Reshaping a nanobody against bacterial acylphosphatase

The target is a bacterial acylphosphatase, a small enzyme that hydrolyzes acyl phosphates.

Target sequence: MEKWHYLIKGKVQGVGFRWYVLNIARRIGISGWVKNLPDGRVEIVAESEPEQLELFTENIKKGHLGQNIYQINIEKAPATGKFKDFNISFS

Starting nanobody sequence: EVQLVESGGGLVQPGRSLTLSCAASGFTFSKYAMGWYRQAPGKQRELVALIYYSLSAYADSVKGRFTISRDNAKNSIYLQMNSLRPEDTALYYCAKDSTTAGDFGEGSALYWGQGTQVTVSS

A model of the two together, with the target as the first chain:
Amino acid sequence: MEKWHYLIKGKVQGVGFRWYVLNIARRIGISGWVKNLPDGRVEIVAESEPEQLELFTENIKKGHLGQNIYQINIEKAPATGKFKDFNISFS
Amino acid sequence: EVQLVESGGGLVQPGRSLTLSCAASGFTFSKYAMGWYRQAPGKQRELVALIYYSLSAYADSVKGRFTISRDNAKNSIYLQMNSLRPEDTALYYCAKDSTTAGDFGEGSALYWGQGTQVTVSS
Repeated sequence: MEKWHYLIKGKVQGVGFRWYVLNIARRIGISGWVKNLPDGRVEIVAESEPEQLELFTENIKKGHLGQNIYQINIEKAPATGKFKDFNISFS
Repeated sequence: EVQLVESGGGLVQPGRSLTLSCAASGFTFSKYAMGWYRQAPGKQRELVALIYYSLSAYADSVKGRFTISRDNAKNSIYLQMNSLRPEDTALYYCAKDSTTAGDFGEGSALYWGQGTQVTVSS
């Protein structure tokens, strides 16, 4: 189990991108969260097996809002085990 | 015209449950994100829960205690509030997004109901 921390640049706010990510995460069984950042980026924290995290990333890139993505930065670490589901974070 | 009518508020003891309802009209109900906001005295209105199609999301302070749901046949959303705490005391508003994109106030305007009061007190 790993934790992947995403920072996504692009036309990713105002287009339903957080719901797009939420739907993909729940379909695959990813735990964690997604939120909008004040600077226009989207932040994702995702925990699962590496193979599922690769599938999650692939689905984000290839789905209907994937073309809105300018850049994805991913930092990988051991999973914390803190998340039981996937949610949109409001902060 | 868009109309949102909340009901189900009241005075309840800590640890008890309450269900809020919001009846909606004047738009294609199933296509829009909707949600619940709340405002405590002296505070800004804050998001509680959202629903968009079959997907739901929650503020951290209510996650695991509150459940939002939708009934498209009745053009209504609901908020089931369990394990209520004094800090949940607020005026609760039903809200509808102005667009179908699901931004829910983050770049789009919101339509508001009149609010229903929830008071959690011994």

The site on the target takes in a loop (G14, V15, G16), the helix that follows (F17, R18, W19, L22, N23, R26), the strand residue N36 and a loop near the chain's end (D85, N87, I88, F90). The nanobody meets it with two binding loops, CDR2 and CDR3, and part of its framework. Numbering runs sequentially along each chain and follows no antibody scheme.

Every structure and outcome here is a model's prediction, not an experimental finding. Each round makes replacements in the binder, starting from the best design so far, and is judged against that design.

Problem: In the binder, the backbone of S56 hydrogen-bonds to target R26, while D103 hydrogen-bonds to target G14, V15 and R18. Does S56P+D103Y bring about stronger predicted binding than the starting design has?

Solution: No, predicted binding weakens greatly, and the variant cannot be placed reliably on the target. Proline may strain CDR2, or tyrosine may spoil the aspartate's bonds, but this round cannot separate the two.

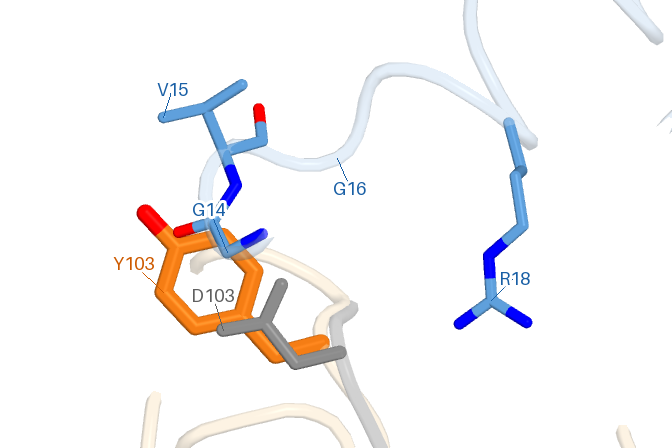
D103Y laid onto the earlier pose, with the old side chain gray, the new one orange, and target G14, V15, G16 and R18 blue. Here and below, any dashes link polar atoms that lie close in one sampled model; only those that persist from model to model count as bonds in the text.

Problem: S56, in CDR2, reaches target R26 through its backbone. Is this binder improved by S56T?

Solution: It appears not; predicted binding hardly changes, so serine stays. Threonine keeps the same bond, probably because a backbone contact tolerates so similar a side chain.

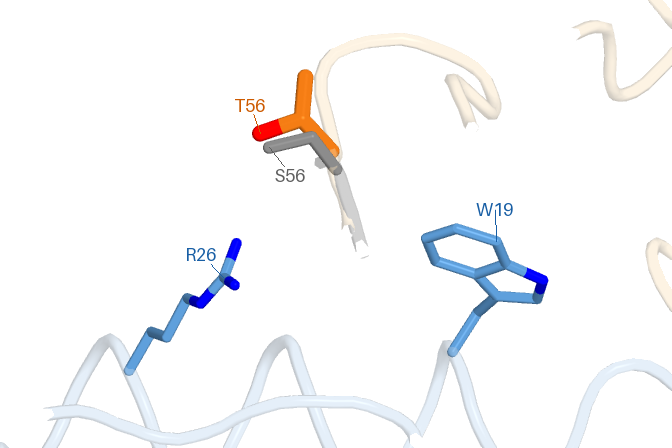
S56T beside target W19 and R26.

Problem: In CDR2, L55 rests against target W19, L22 and N23, next to the bond from binder S56 to target R26. Put plainly, does L55F+S56L help or harm?

Solution: It harms predicted binding severely, and no trustworthy pose emerges. The larger side chains may crowd the helix, though neither can be singled out.

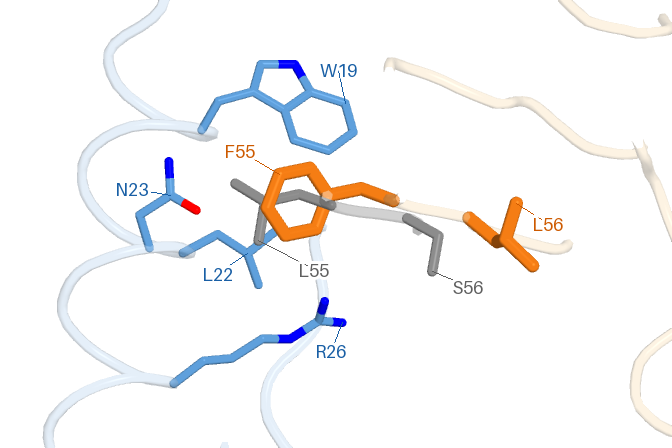
L55F+S56L with target W19, L22, N23 and R26.

Problem: Y52, in CDR2, lies against target W19. Does Y52R strengthen predicted binding?

Solution: Yes, stronger binding is predicted, and Y52R is carried forward. Arginine also lies against W19, while binder A101 loses a backbone hydrogen bond to target G16. A positive charge can interact favorably with tryptophan's ring, which may explain the gain.

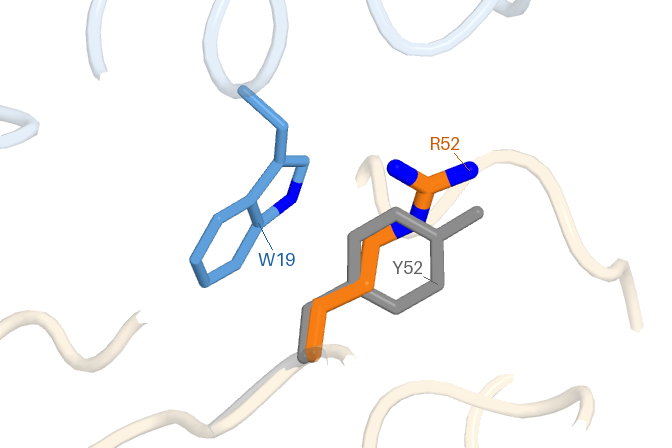
Y52R beside target W19.

Problem: G102, in CDR3, hydrogen-bonds through its backbone to target W19. Is the binder improved by G102I?

Solution: It appears not; predicted binding worsens sharply. Isoleucine loses that bond and touches target G14. Binder D103 gains contact with target G16, and binder A101 leaves target V15. Adding a side chain here seems to disturb how the loop sits.

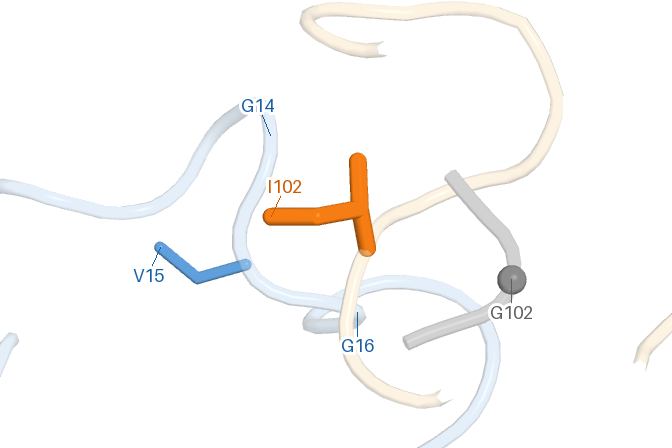
G102I near target G14, V15 and G16, with the old binder laid onto the new pose.

Problem: I51, in CDR2, only grazes target W19. Does I51M help or harm?

Solution: Neither, really: predicted binding is about the same, and isoleucine stays. Methionine also just brushes W19, so exchanging these hydrophobic side chains probably matters little to the interface.

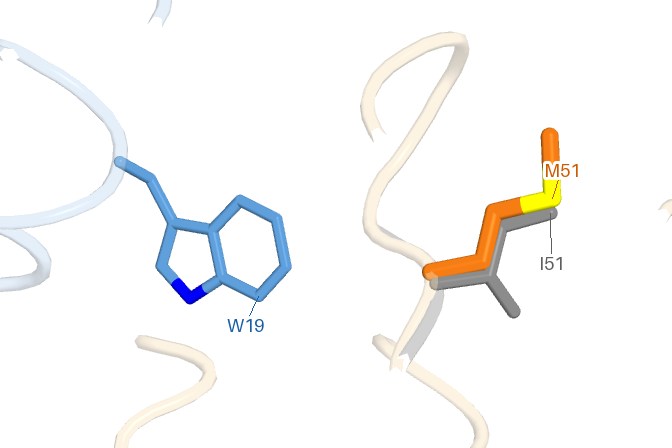
I51M near target W19.

Problem: Binder L55 covers target W19, L22 and N23. Binder D103 bonds to target G14, V15 and R18, now with a salt bridge to R18 too. Does L55Q+D103Y bring about stronger predicted binding?

Solution: No, it is predicted to bind far more weakly, with no dependable pose. Giving up a hydrophobic side chain and a negative charge together may undermine both loops.

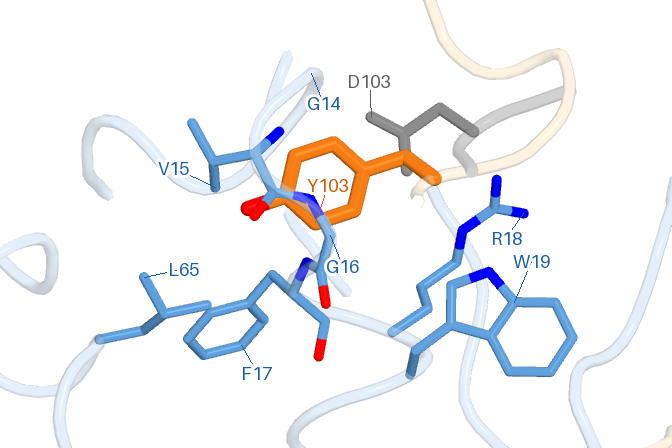
D103Y laid onto the earlier pose, among target G14 through W19 and L65.

Problem: Binder L55 still sits against target W19, L22 and N23. Is the binder improved by L55Y alone?

Solution: It appears not; computed binding is much worse. Tyrosine keeps W19 and N23, even hydrogen-bonding to N23, but loses L22. Binder A101 regains its bond to target G16. Compact leucine probably fits this helix face better than a long ring, despite the added bonds.

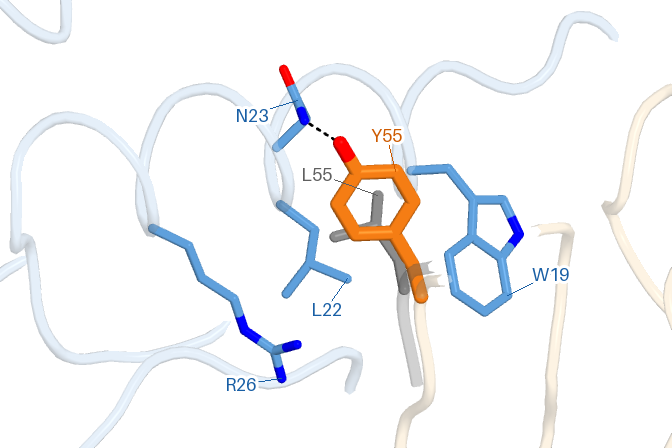
L55Y with target W19, L22, N23 and R26.

Problem: A101, in CDR3, touches target V15. In plain terms, does A101D help or harm?

Solution: It harms predicted binding. Aspartate touches target G14 and V15 and makes a backbone bond with G16, yet drawing a charge out of water beside valine may cost more than those contacts return.

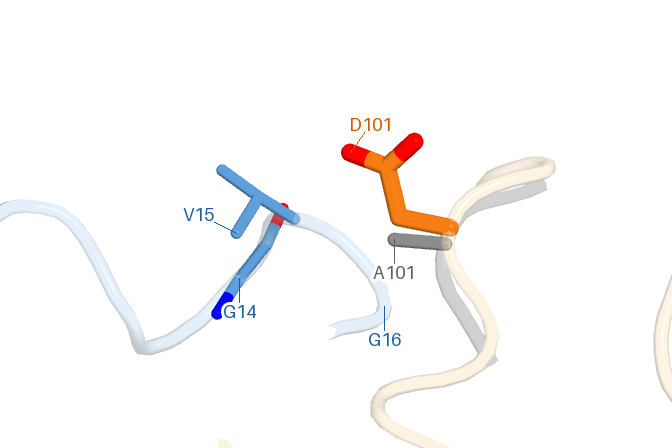
A101D beside target G14, V15 and G16.

Problem: Binder G102 offers its backbone to target W19. Does G102D give stronger predicted binding than the best design so far?

Solution: No, modelled binding weakens. The bond to W19 survives, but binder A101 trades its contact with target V15 for a backbone bond to target G16. As with isoleucine, a side chain here seems to shift the loop.

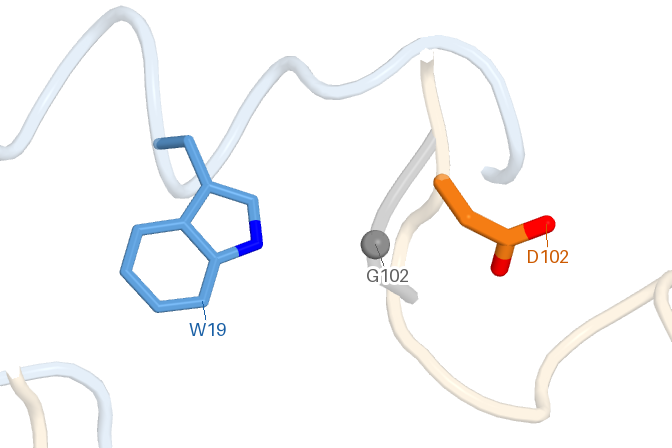
G102D beside target W19.

Problem: In CDR3, A101 touches target V15, while E106 forms a salt bridge with target R18 and a hydrogen bond with target N36. Is the binder improved by A101Y+E106P?

Solution: It appears so; predicted binding improves, and both replacements are kept. Tyrosine stays on V15, proline makes no lasting target contact, and binder L55 slips off target L22. The contacts do not explain the gain. Tyrosine might cover valine better, or proline might stiffen the loop.

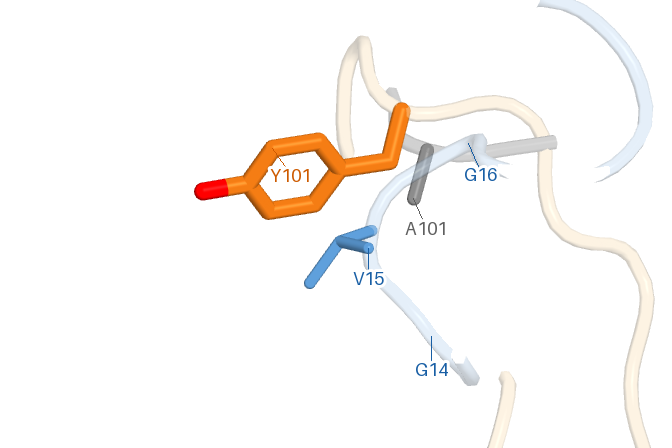
A101Y beside target G14, V15 and G16.

Problem: Binder R52 lies on target W19, and binder Y101 on target V15. Does R52Y+Y101D help or harm?

Solution: It harms predicted binding greatly. Y52 still meets W19, and D101 touches target G14 and V15 with a backbone bond to G16. Both residues fare worse in earlier single comparisons, so both may contribute.

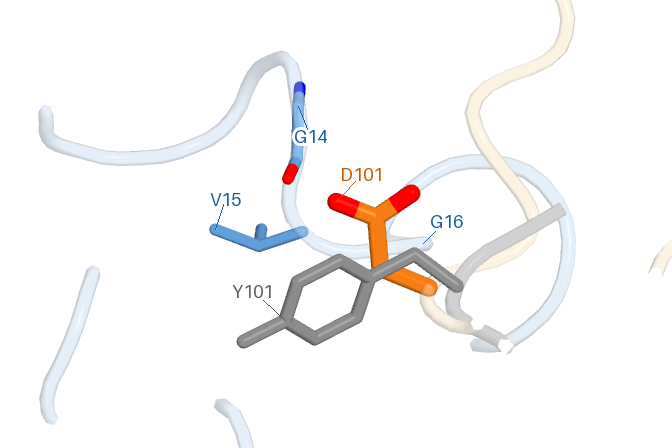
Y101D with target G14, V15 and G16.

Problem: Binder R52 contacts target W19, whereas binder P106 has no regular partner on the target. Does R52Y+P106E bring about stronger predicted binding?

Solution: No, predicted binding falls steeply. Y52 keeps W19 and E106 recovers its bonds to target R18 and N36, but binder D103 loses its salt bridge to R18. This variant is the starting design plus A101Y, so that replacement alone does not account for the progress.

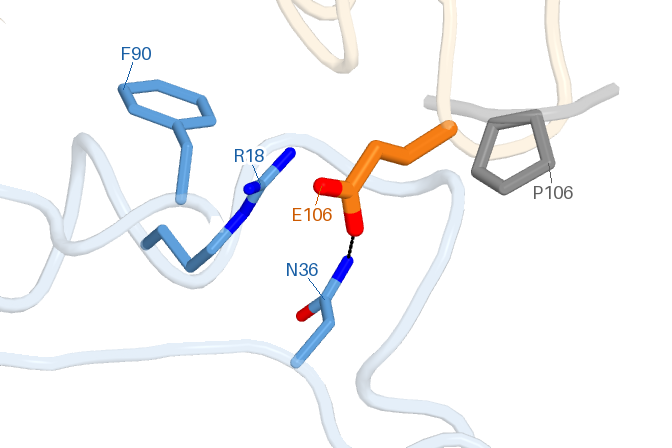
P106E with target R18, N36 and F90.

Problem: In CDR2, I51 skims target W19, and A57 nestles against target W19, I88 and F90. Is the binder improved by I51F+A57M?

Solution: It appears not; modelled binding is far worse. F51 has no stable target contact, while M57 keeps alanine's partners and adds target N87. Binder L55 and Y101 pick up target L22 and G14, respectively. Extra bulk at either replaced position may strain the fit.

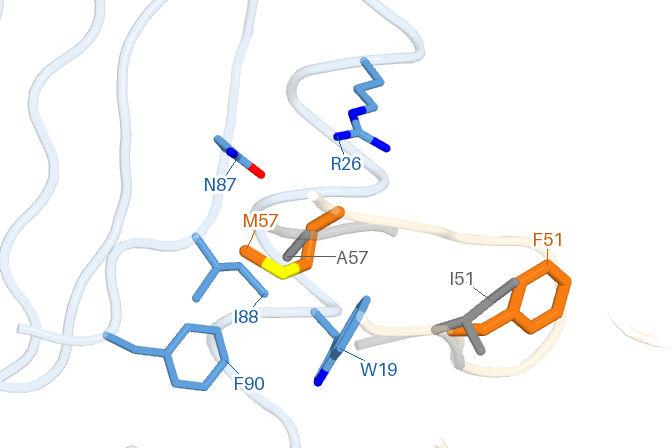
I51F+A57M with target W19, R26, N87, I88 and F90.

Problem: Binder D103 touches target G14 and hydrogen-bonds to its backbone, and holds target R18 by a backbone bond and a salt bridge. Does D103Y alone help or harm?

Solution: It harms predicted binding. Tyrosine retains only the backbone bond to R18. Binder L55, A59 and Y101 gain contact with target L22, F90 and G14, respectively, but this apparently cannot make up for a small acid that fits between the loop and the arginine.

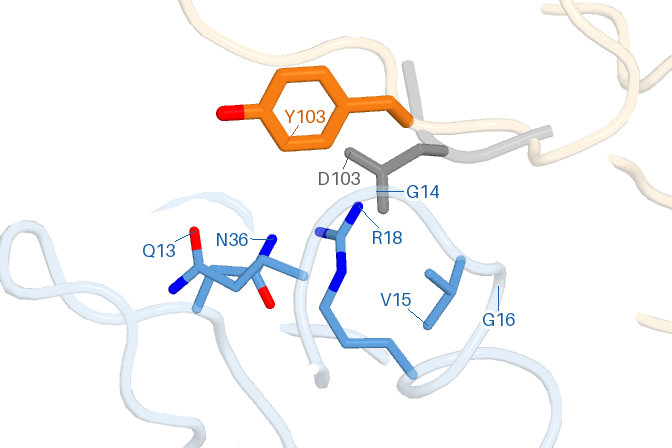
D103Y among target Q13, G14, V15, G16, R18 and N36.

Problem: Binder A57 tucks against target W19, I88 and F90. Does A57S strengthen predicted binding?

Solution: No, weaker binding is predicted. Serine exchanges that packing for hydrogen bonds to target N87 and the backbone of I88. This hydrophobic patch likely prefers a plain methyl group.

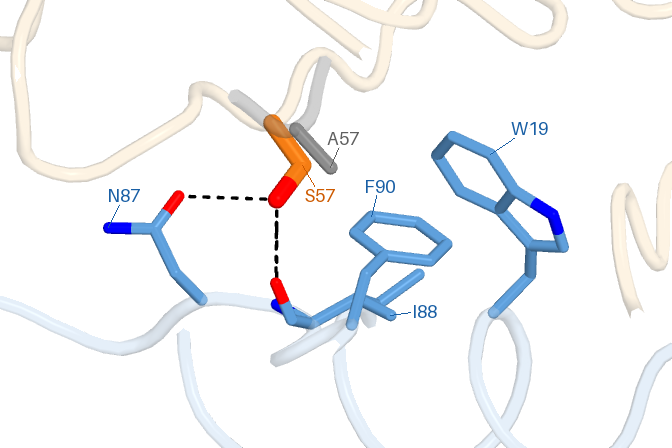
A57S with target W19, N87, I88 and F90.

Problem: G105, in CDR3, makes no consistent contact with the target. Is the binder improved by G105D?

Solution: It appears so; predicted binding strengthens, and G105D is kept. Aspartate forms a salt bridge with target R18 and a hydrogen bond with target N36, probably filling the role left open by binder E106. Binder D103 shifts its hydrogen bonding from the backbone of target G14 to that of V15 and G16.

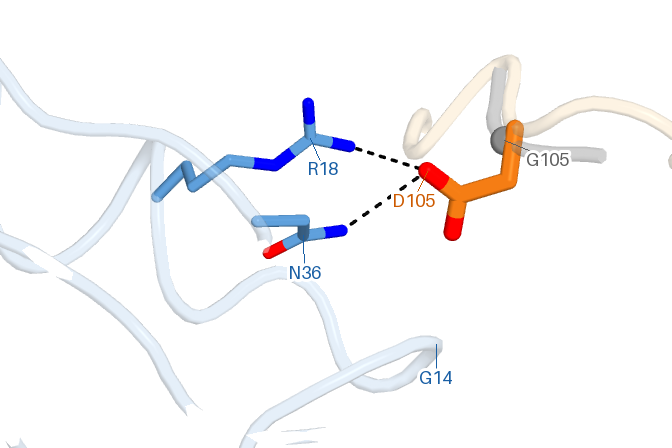
G105D with target G14, R18 and N36.

The best design overall carries Y52R+A101Y+G105D+E106P. It is predicted to bind far better than the starting design, and its interface is modelled with confidence.

Final sequence: EVQLVESGGGLVQPGRSLTLSCAASGFTFSKYAMGWYRQAPGKQRELVALIRYSLSAYADSVKGRFTISRDNAKNSIYLQMNSLRPEDTALYYCAKDSTTYGDFDPGSALYWGQGTQVTVSS

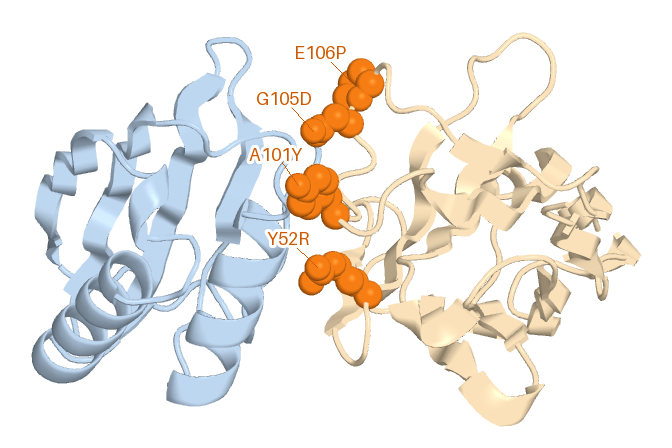
The whole final complex, with the target pale blue, the binder pale orange and the side chains that differ from the start as orange spheres.

What does this target want from a binder? Around target W19, I88 and F90, the predictions favor compact hydrophobic side chains, with leucine at binder position 55 and alanine at 57, and arginine over tyrosine at 52. Binder L47 and L50 complete this patch, while binder Y58 and K63 bond to target N87 and D85, though these positions go untested.

Along target G14 to R18, the predictions favor glycine at binder position 102 and aspartates at 103 and 105, which pair with target R18 and reach the loop backbone and N36. Tyrosine at 101 and proline at 106 are favored as a pair.

They disfavor an aromatic ring at binder position 55 or 103, serine at 57, an acid at 101 and either side chain tried at 102. Added hydrogen bonds are no sure guide: where they displace snug hydrophobic packing, as at 55 and 57, predicted binding suffers.